The starting design, an antibody Fv, sat against a largely helical face of its target, a bacterial mRNA interferase toxin of the RelE/StbE family. Every verdict on binding here came from computed structures, and nothing was measured.

Target: MWQVLFTEKSEQEIKSSIKKGDISEDDMRVISIWIKQVKKHGPESLGQNSNWNDHALDRQWSGHRASNYSFNGRIIYRVDGKKIIVKVVRITPDHDYS

Starting design: VH: EVQLQQSGAELVRPGALVKLSCKASGFTYTRFYIHWVKQRPEQGLEWIGRIYLGNGDTIYDPKFQGKASITADTSSNTAYLQLSSLTSEDTAVYYCARFWSYDKDELEEYWGQGTSVTVSS VL: DIQMTQSPASLSVSVGETVTITCRASENIGFFFAWYQQKQGKSPQLLVYAASMLADGVPSRFSGSGSGTQYSLKINSLQSEDFGNYYCQHDSESRPSTFGGGTKLEIK

Co-folded model of the target and the binder:
Amino acid sequence: MWQVLFTEKSEQEIKSSIKKGDISEDDMRVISIWIKQVKKHGPESLGQNSNWNDHALDRQWSGHRASNYSFNGRIIYRVDGKKIIVKVVRITPDHDYS
Amino acid sequence: EVQLQQSGAELVRPGALVKLSCKASGFTYTRFYIHWVKQRPEQGLEWIGRIYLGNGDTIYDPKFQGKASITADTSSNTAYLQLSSLTSEDTAVYYCARFWSYDKDELEEYWGQGTSVTVSS
Amino acid sequence: DIQMTQSPASLSVSVGETVTITCRASENIGFFFAWYQQKQGKSPQLLVYAASMLADGVPSRFSGSGSGTQYSLKINSLQSEDFGNYYCQHDSESRPSTFGGGTKLEIK
Repeated sequence: MWQVLFTEKSEQEIKSSIKKGDISEDDMRVISIWIKQVKKHGPESLGQNSNWNDHALDRQWSGHRASNYSFNGRIIYRVDGKKIIVKVVRITPDHDYS
Repeated sequence: EVQLQQSGAELVRPGALVKLSCKASGFTYTRFYIHWVKQRPEQGLEWIGRIYLGNGDTIYDPKFQGKASITADTSSNTAYLQLSSLTSEDTAVYYCARFWSYDKDELEEYWGQGTSVTVSS
Repeated sequence: DIQMTQSPASLSVSVGETVTITCRASENIGFFFAWYQQKQGKSPQLLVYAASMLADGVPSRFSGSGSGTQYSLKINSLQSEDFGNYYCQHDSESRPSTFGGGTKLEIK
């Protein structure tokens, strides 16, 4: 079974975005489905549904991938063995994450 | 056991008013939407509107504005559908439902058993 | 409001056949799409949510697919218990929910 892990930073982003209203209840439904799908079927299964728009990133995010949870909302993650490490969950990802 | 329990069948005259109930029991959280759906005999499903149990906010299909009034009693986790100025077009089964969502890694989706309303002169 | 155009309105098929039911939304609805089955005299029952996710306890012969405005439900190797009515649905927080017109699936 795949594991989904959130960095301390991405957890804080989610909490802050919910408080600000930048992540809606619909967005949380989609994020929850994403987590369930990758836990059960792995990250490659995201390519089977074009709604995810799952794709590899480059430049400073080389080795990471992004999925859409809304029109402007992104989940940025890295695959490490059987672990999926979520680094960013936000509207319009900031490219300067370190 | 988690369920939506609806009130019993109604036989009413044209022009009357009826109030149907939908009690949510066994739920850990009460901050969700209850939807109301109409189904006439041998017809499809029509969405009427919804209420958020957390704060009572409602939205209706424009076709039901003035016909339907959705309210809730948060102390009893009960939603209500009131139908006014009843006509034969209101003869239907009325369902309450919680449409799909996730709560603590569990799929949440439930329908009441339906309430039959018959408008007869 | 979003219009859901479901087709066909009815199908007459035999046990063991494969059927496809389609639903078109008037605009992009993404994941906010579901399929229901309804038996005579019963409440609707969820088959597929989030366009392609199979609800708990639903046999694997059912599958949903689609994105944007085009969605489908496929039933492989039809069983006698699969006959009944099927409805597609859009449901999102920002808009009134809508159902398709339904598909009556009858035994031939």

Numbering runs sequentially along each chain, and residues without a VH or VL label belong to the target. In CDR-H3, VH W100 lay against R29 and I33, and VH Y102 against S32 and K36. In CDR-L1, VL F31 covered V30, N51 and W52, while VL F32 met D26, R29 and V30. CDR-L2 reached I33 and N49. In CDR-L3, VL D91 formed a salt bridge with R29, and VL E93 sat beside E25 and D26.

The first step, Y to N at VH position 33, was predicted to be neutral. The CDR-H1 tyrosine had only grazed E25, so little was lost when asparagine made no lasting contact. The starting sequence remained the working design.

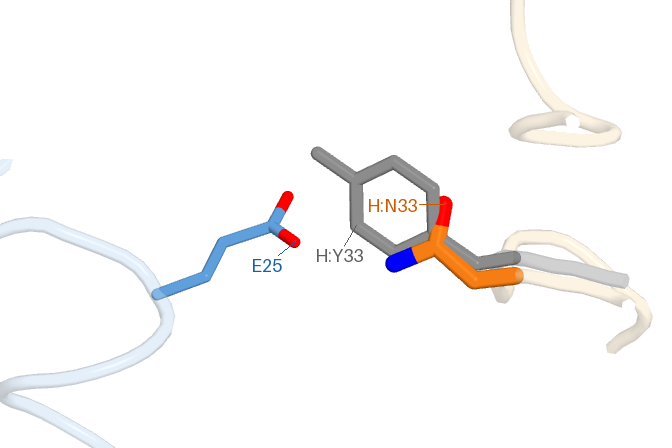
Y to N at VH position 33 near E25, with the old side chain gray, the new one orange and the target blue. Here and below, any dashes link polar atoms that lie close in one sampled model; the discussion ignores those that don't recur across predictions.

With E to Y at VL position 93, predicted affinity increased. Tyrosine kept the packing and backbone hydrogen bond at this acidic patch, added packing on R29 and probably relieved repulsion from E25 and D26. Hydrogen bonds also appeared from VH Y33 to E25, VL G66 to N51 and VL S94 to D26. The swap was kept.

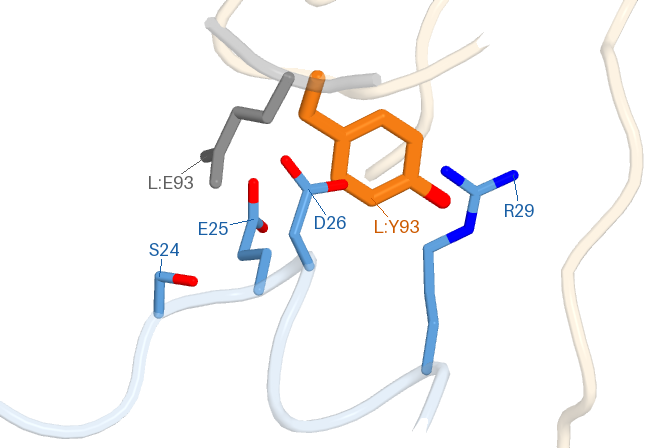
E to Y at VL position 93, with S24, E25, D26 and R29.

Next came Y to K at VH position 52 and F to Y at VL position 31, a pair predicted to bind worse. The CDR-H2 lysine turned a glancing contact with E25 into a salt bridge, and the tyrosine added hydrogen bonding to W52. These gains did not explain the decline, though burying polar groups can cost more than their bonds repay.

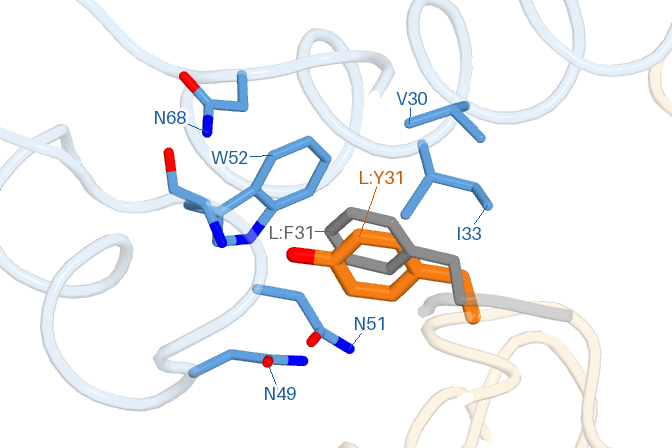
F to Y at VL position 31, with V30, I33, N49, N51 and W52.

Swapping S to E at VH position 101 and S to N at VL position 52 was predicted to be beneficial. The glutamate only brushed R29, while asparagine kept serine's hydrogen bond to N49 and added packing. VL A50 gained a backbone hydrogen bond to N49, as did VH D105 to K36, and VL M53 shifted from I33 to Q37. Both swaps joined the working design, their shares of the credit unknown.

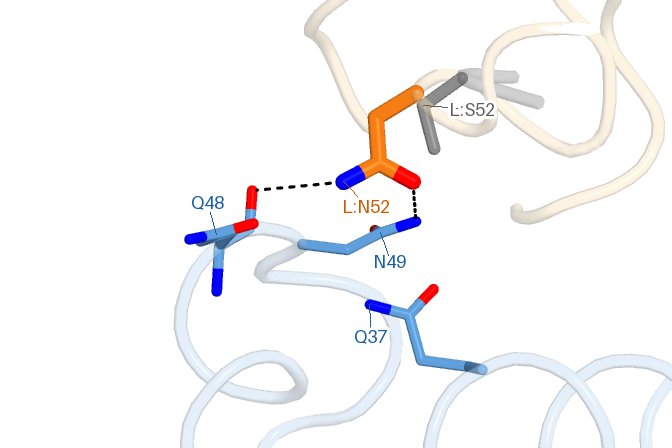
S to N at VL position 52, with Q37, Q48 and N49.

D to F at VH position 105, with D to S at VL position 91, was predicted to be harmful. The aspartates had formed salt bridges with K39 and R29 respectively. Phenylalanine packed on S32 and I35 instead, and serine retained only the backbone hydrogen bond to R29, apparently a poor trade for paired charges.

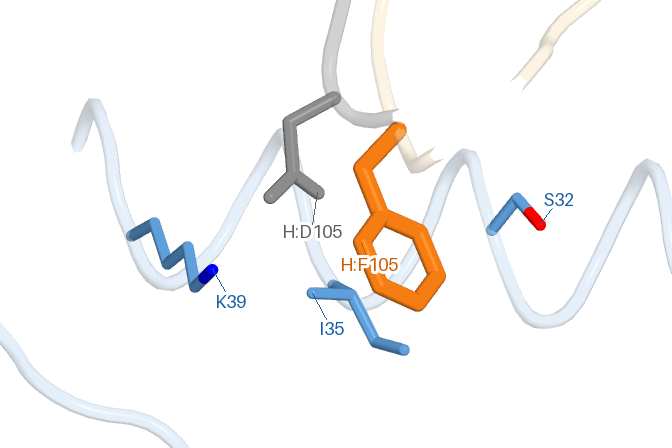
D to F at VH position 105, with S32, I35 and K39.

Predicted affinity decreased after three VL swaps: F to K at position 32, N to I at 52 and S to Q at 94. Lysine paired with D26 but left V30, isoleucine could not hydrogen-bond to N49, and glutamine reached S24 but lost serine's side-chain bond to D26. Any of these losses could have mattered.

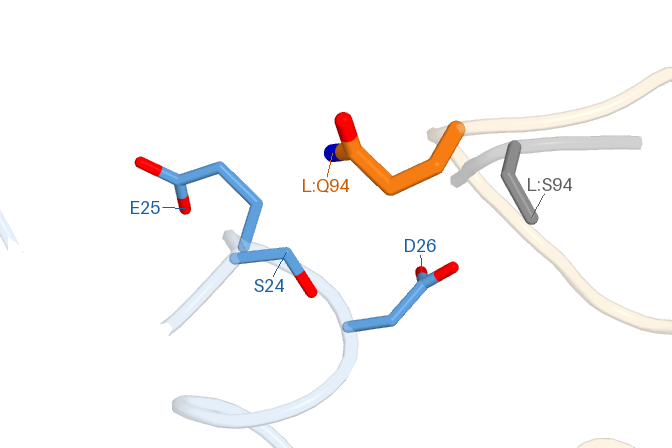
S to Q at VL position 94, with S24, E25 and D26.

The design with Y to F at VH position 102 and F to I at VL position 31 was predicted to bind far worse. VH F102 packed much as tyrosine had. VL I31, however, touched V30 alone, giving up N51 and W52, and VL G66 lost its bond to N51. The missing ring was a plausible cause, though untested alone.

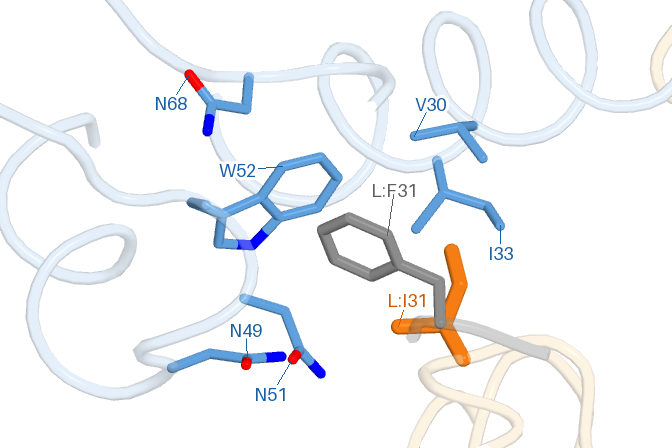
F to I at VL position 31, with V30, I33, N49, N51 and W52.

Y to L at VH position 102, A to P at VL position 51 and S to T at VL position 94 were together predicted to bind better. Leucine covered S32, I33 and K36 like tyrosine, threonine kept the side-chain bond to D26, and VL M53 gained packing on K36. Proline, like alanine, hardly met N49 and N51, but may have stiffened CDR-L2. The contacts offered no clear explanation, and all three swaps were carried forward.

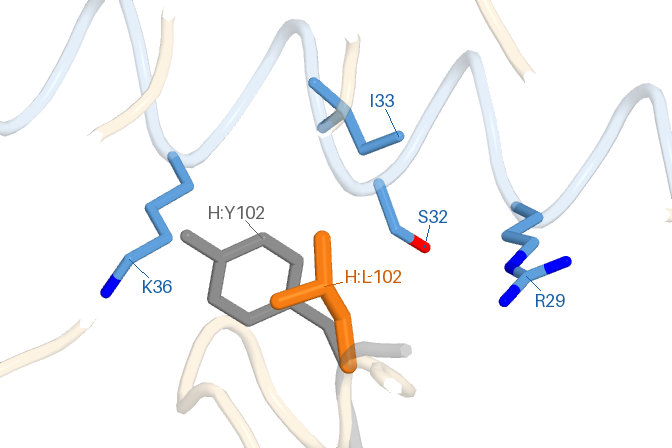
Y to L at VH position 102, with R29, S32, I33 and K36.

Y to F at VL position 93 was predicted to be harmless. The contacts with E25, D26 and R29 survived, suggesting that the hydroxyl contributed little. The working design kept tyrosine.

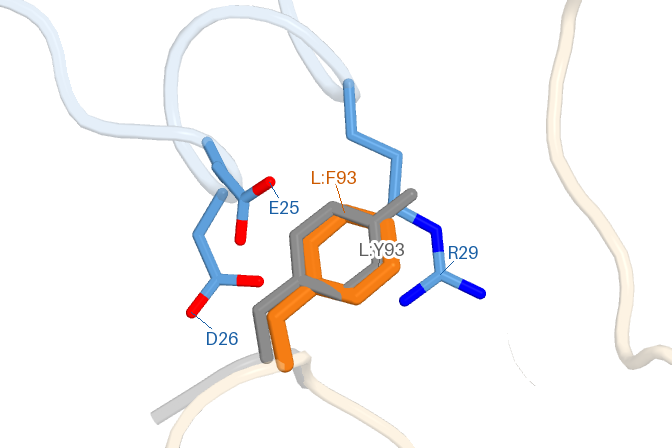
Y to F at VL position 93, with E25, D26 and R29.

A step combining F to Q at VL position 31, F to R at 32 and Y to N at 93 was predicted to be strongly deleterious. Glutamine added a hydrogen bond to N49 and asparagine one to E25, but arginine lost V30 and asparagine lost tyrosine's packing. Polar contacts seemed unable to replace the aromatic surfaces.

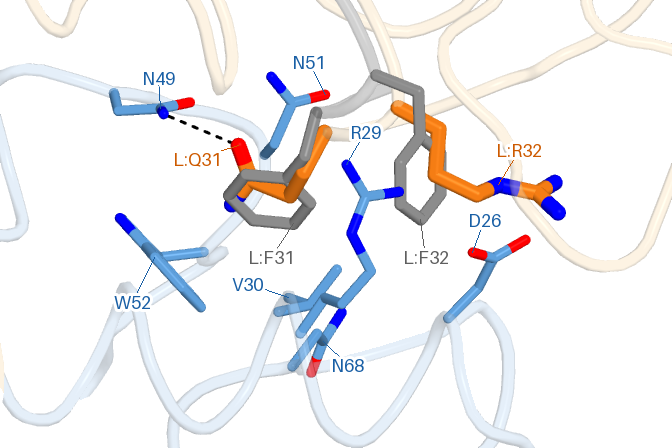
F to Q at VL position 31 and F to R at 32, with D26, R29, V30, N49, N51 and W52.

Predicted affinity barely moved with L to E at VH position 102 and Y to P at VL position 93. Glutamate preserved leucine's packing and added a salt bridge to K36, while proline still packed on E25, D26 and R29 without the backbone hydrogen bond. A gain and a loss may have cancelled, and neither swap was adopted.

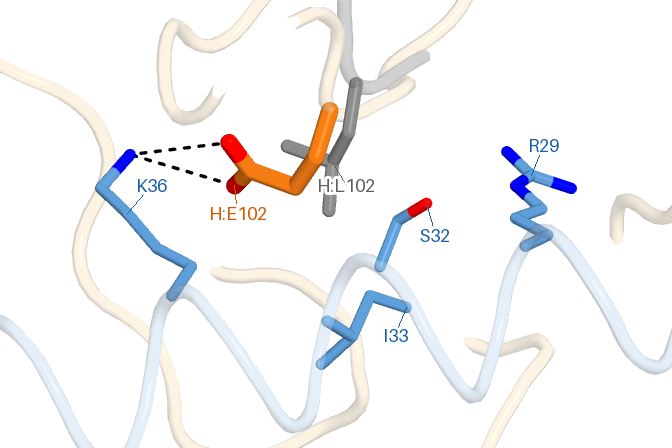
L to E at VH position 102, with R29, S32, I33 and K36.

E to D at VH position 106 was predicted to be neutral and was not kept. This CDR-H3 residue had only skimmed K36, and shortening it removed that marginal contact.

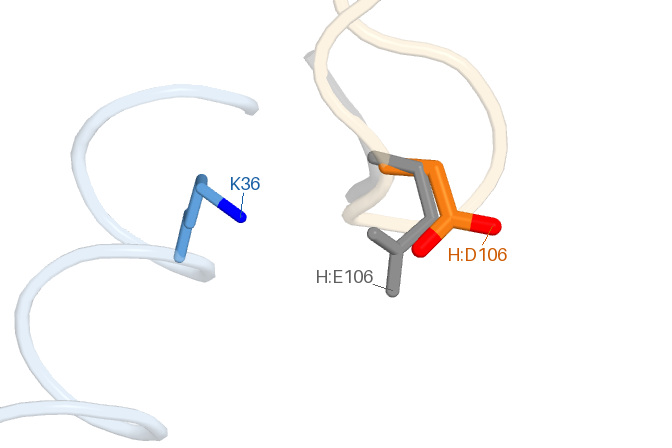
E to D at VH position 106, with K36.

After G to D at VL position 30 and F to D at VL position 32, predicted affinity decreased sharply. VL D30 stayed at the fringe near N51. VL D32 formed a salt bridge with R29, but it surrendered the packing on D26 and V30 and put negative charge beside D26, probably the greater effect.

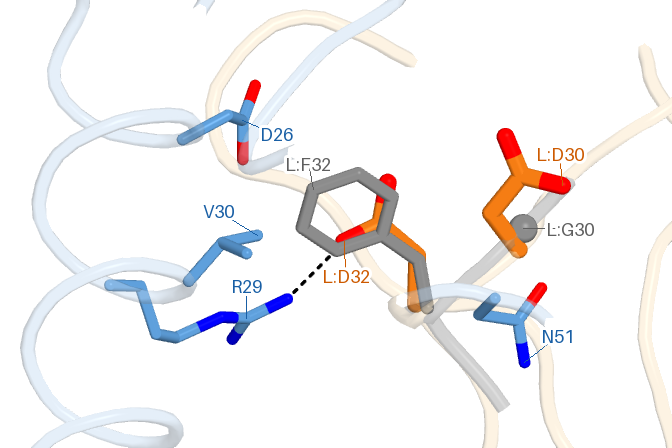
G to D at VL position 30 and F to D at 32, with D26, R29, V30 and N51.

Pairing F to Y at VL position 31 with N to L at VL position 52 was predicted to be very harmful. Tyrosine bonded to the backbone of W52, but leucine lost the hydrogen bond to N49. The bonds from VL A50, VL G66 and VL S67 to N49, N51 and S50 also vanished, suggesting that this polar network was easily disturbed.

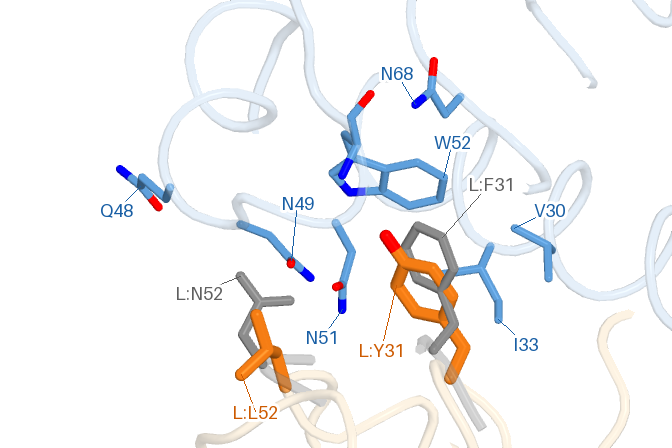
F to Y at VL position 31 and N to L at 52, with V30, Q48, N49, N51 and W52.

L to F at VH position 102, G to L at VL position 30 and S to K at VL position 92 gave a design predicted to bind much worse. Phenylalanine matched leucine's contacts, lysine leaned on D26, and VL L30 gained a backbone bond to N51 as VL G66 lost its own. Such modest changes left the large drop unexplained.

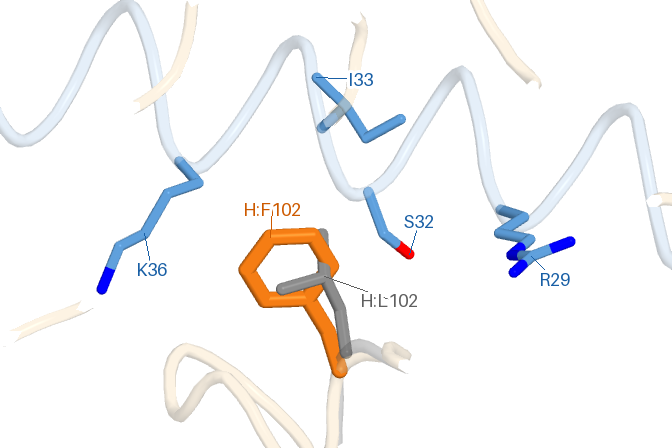
L to F at VH position 102, with R29, S32, I33 and K36.

The combination of L to T at VH position 102, F to E at VL position 32 and M to T at VL position 53 was predicted to be deleterious. VH T102 scarcely reached S32 and I33, and VL T53 lost methionine's hold on K36 and Q37. Both were probably too short, while the glutamate left V30 and brought like charge near D26.

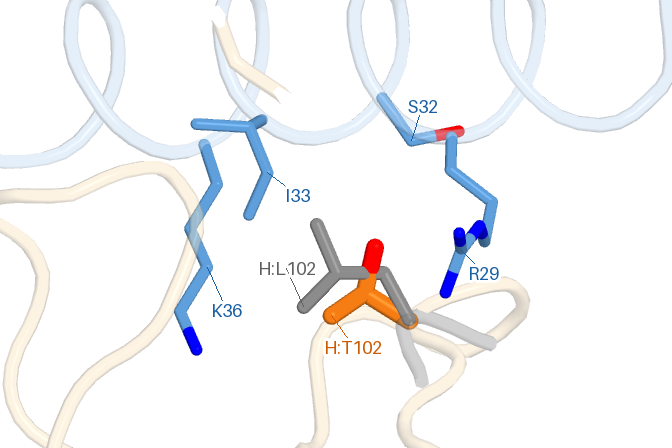
L to T at VH position 102, with R29, S32, I33 and K36.

Predicted affinity decreased steeply with A to L at VL position 50, M to D at 53 and D to Q at 91. The complex could not be modelled reliably, so the new contacts were unknown. Crowding where alanine had fitted against I33, lost packing on K36 and Q37, or loss of the R29 salt bridge could each have contributed.

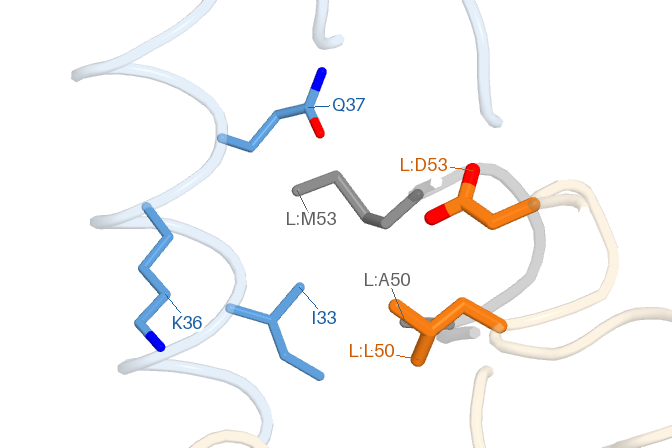
A to L at VL position 50 and M to D at 53, with I33, K36 and Q37.

E to D at VH position 101, Y to W at VL position 49 and M to A at VL position 53 were jointly predicted to bind worse. Aspartate gained a salt bridge to R29, and the framework tryptophan packed on I33 and K36, which tyrosine had only skirted. Alanine lost K36 and Q37, perhaps outweighing those gains.

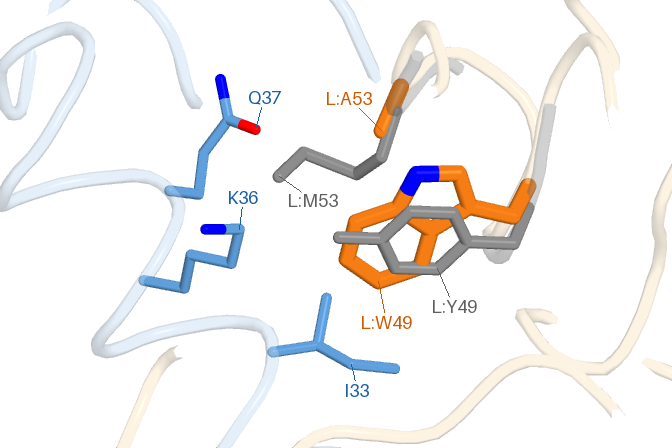
Y to W at VL position 49 and M to A at 53, with I33, K36 and Q37.

The best design overall carried VH E101 and L102, together with VL P51, N52, Y93 and T94. It was predicted to bind far better than the start, with a confidently modelled interface.

Final design: VH: EVQLQQSGAELVRPGALVKLSCKASGFTYTRFYIHWVKQRPEQGLEWIGRIYLGNGDTIYDPKFQGKASITADTSSNTAYLQLSSLTSEDTAVYYCARFWELDKDELEEYWGQGTSVTVSS VL: DIQMTQSPASLSVSVGETVTITCRASENIGFFFAWYQQKQGKSPQLLVYAPNMLADGVPSRFSGSGSGTQYSLKINSLQSEDFGNYYCQHDSYTRPSTFGGGTKLEIK

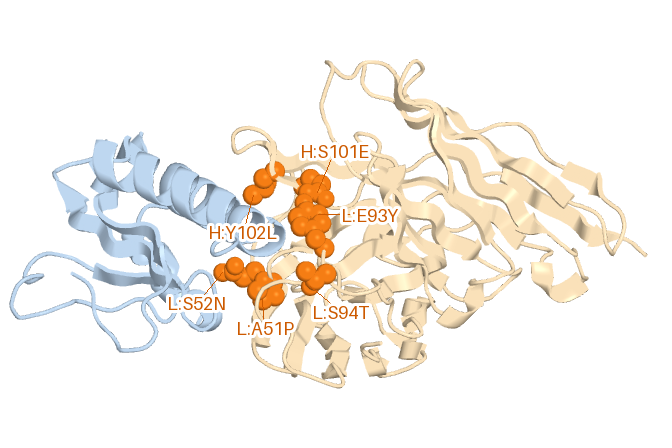
The whole final complex, target pale blue and binder pale orange, with side chains that differ from the start as orange spheres.

Against this target, the predictions favored an uncharged side chain that packs on E25, D26 and R29 at VL position 93, where tyrosine and phenylalanine did equally well. They favored phenylalanine at VL positions 31 and 32, over V30 and its neighbors, and side chains long enough to reach K36, such as VH L102 and VL M53. Acids suited the basic residues, with VL D91 facing R29 and VH D105 facing K39. VL N52 and VL T94 supplied hydrogen bonds to N49 and D26, supported by VH Y33 at E25, VH W100 at R29, a small VL A50 against I33, and the framework's VL G66 and VL S67 at N51 and S50.

Most of these preferences were inferred from grouped swaps. With that caveat, the predictions argued against acids beside D26, any charge at VL position 32, greasy replacements for VL N52, shortening VL M53, and giving up established packing for a new salt bridge or hydrogen bond.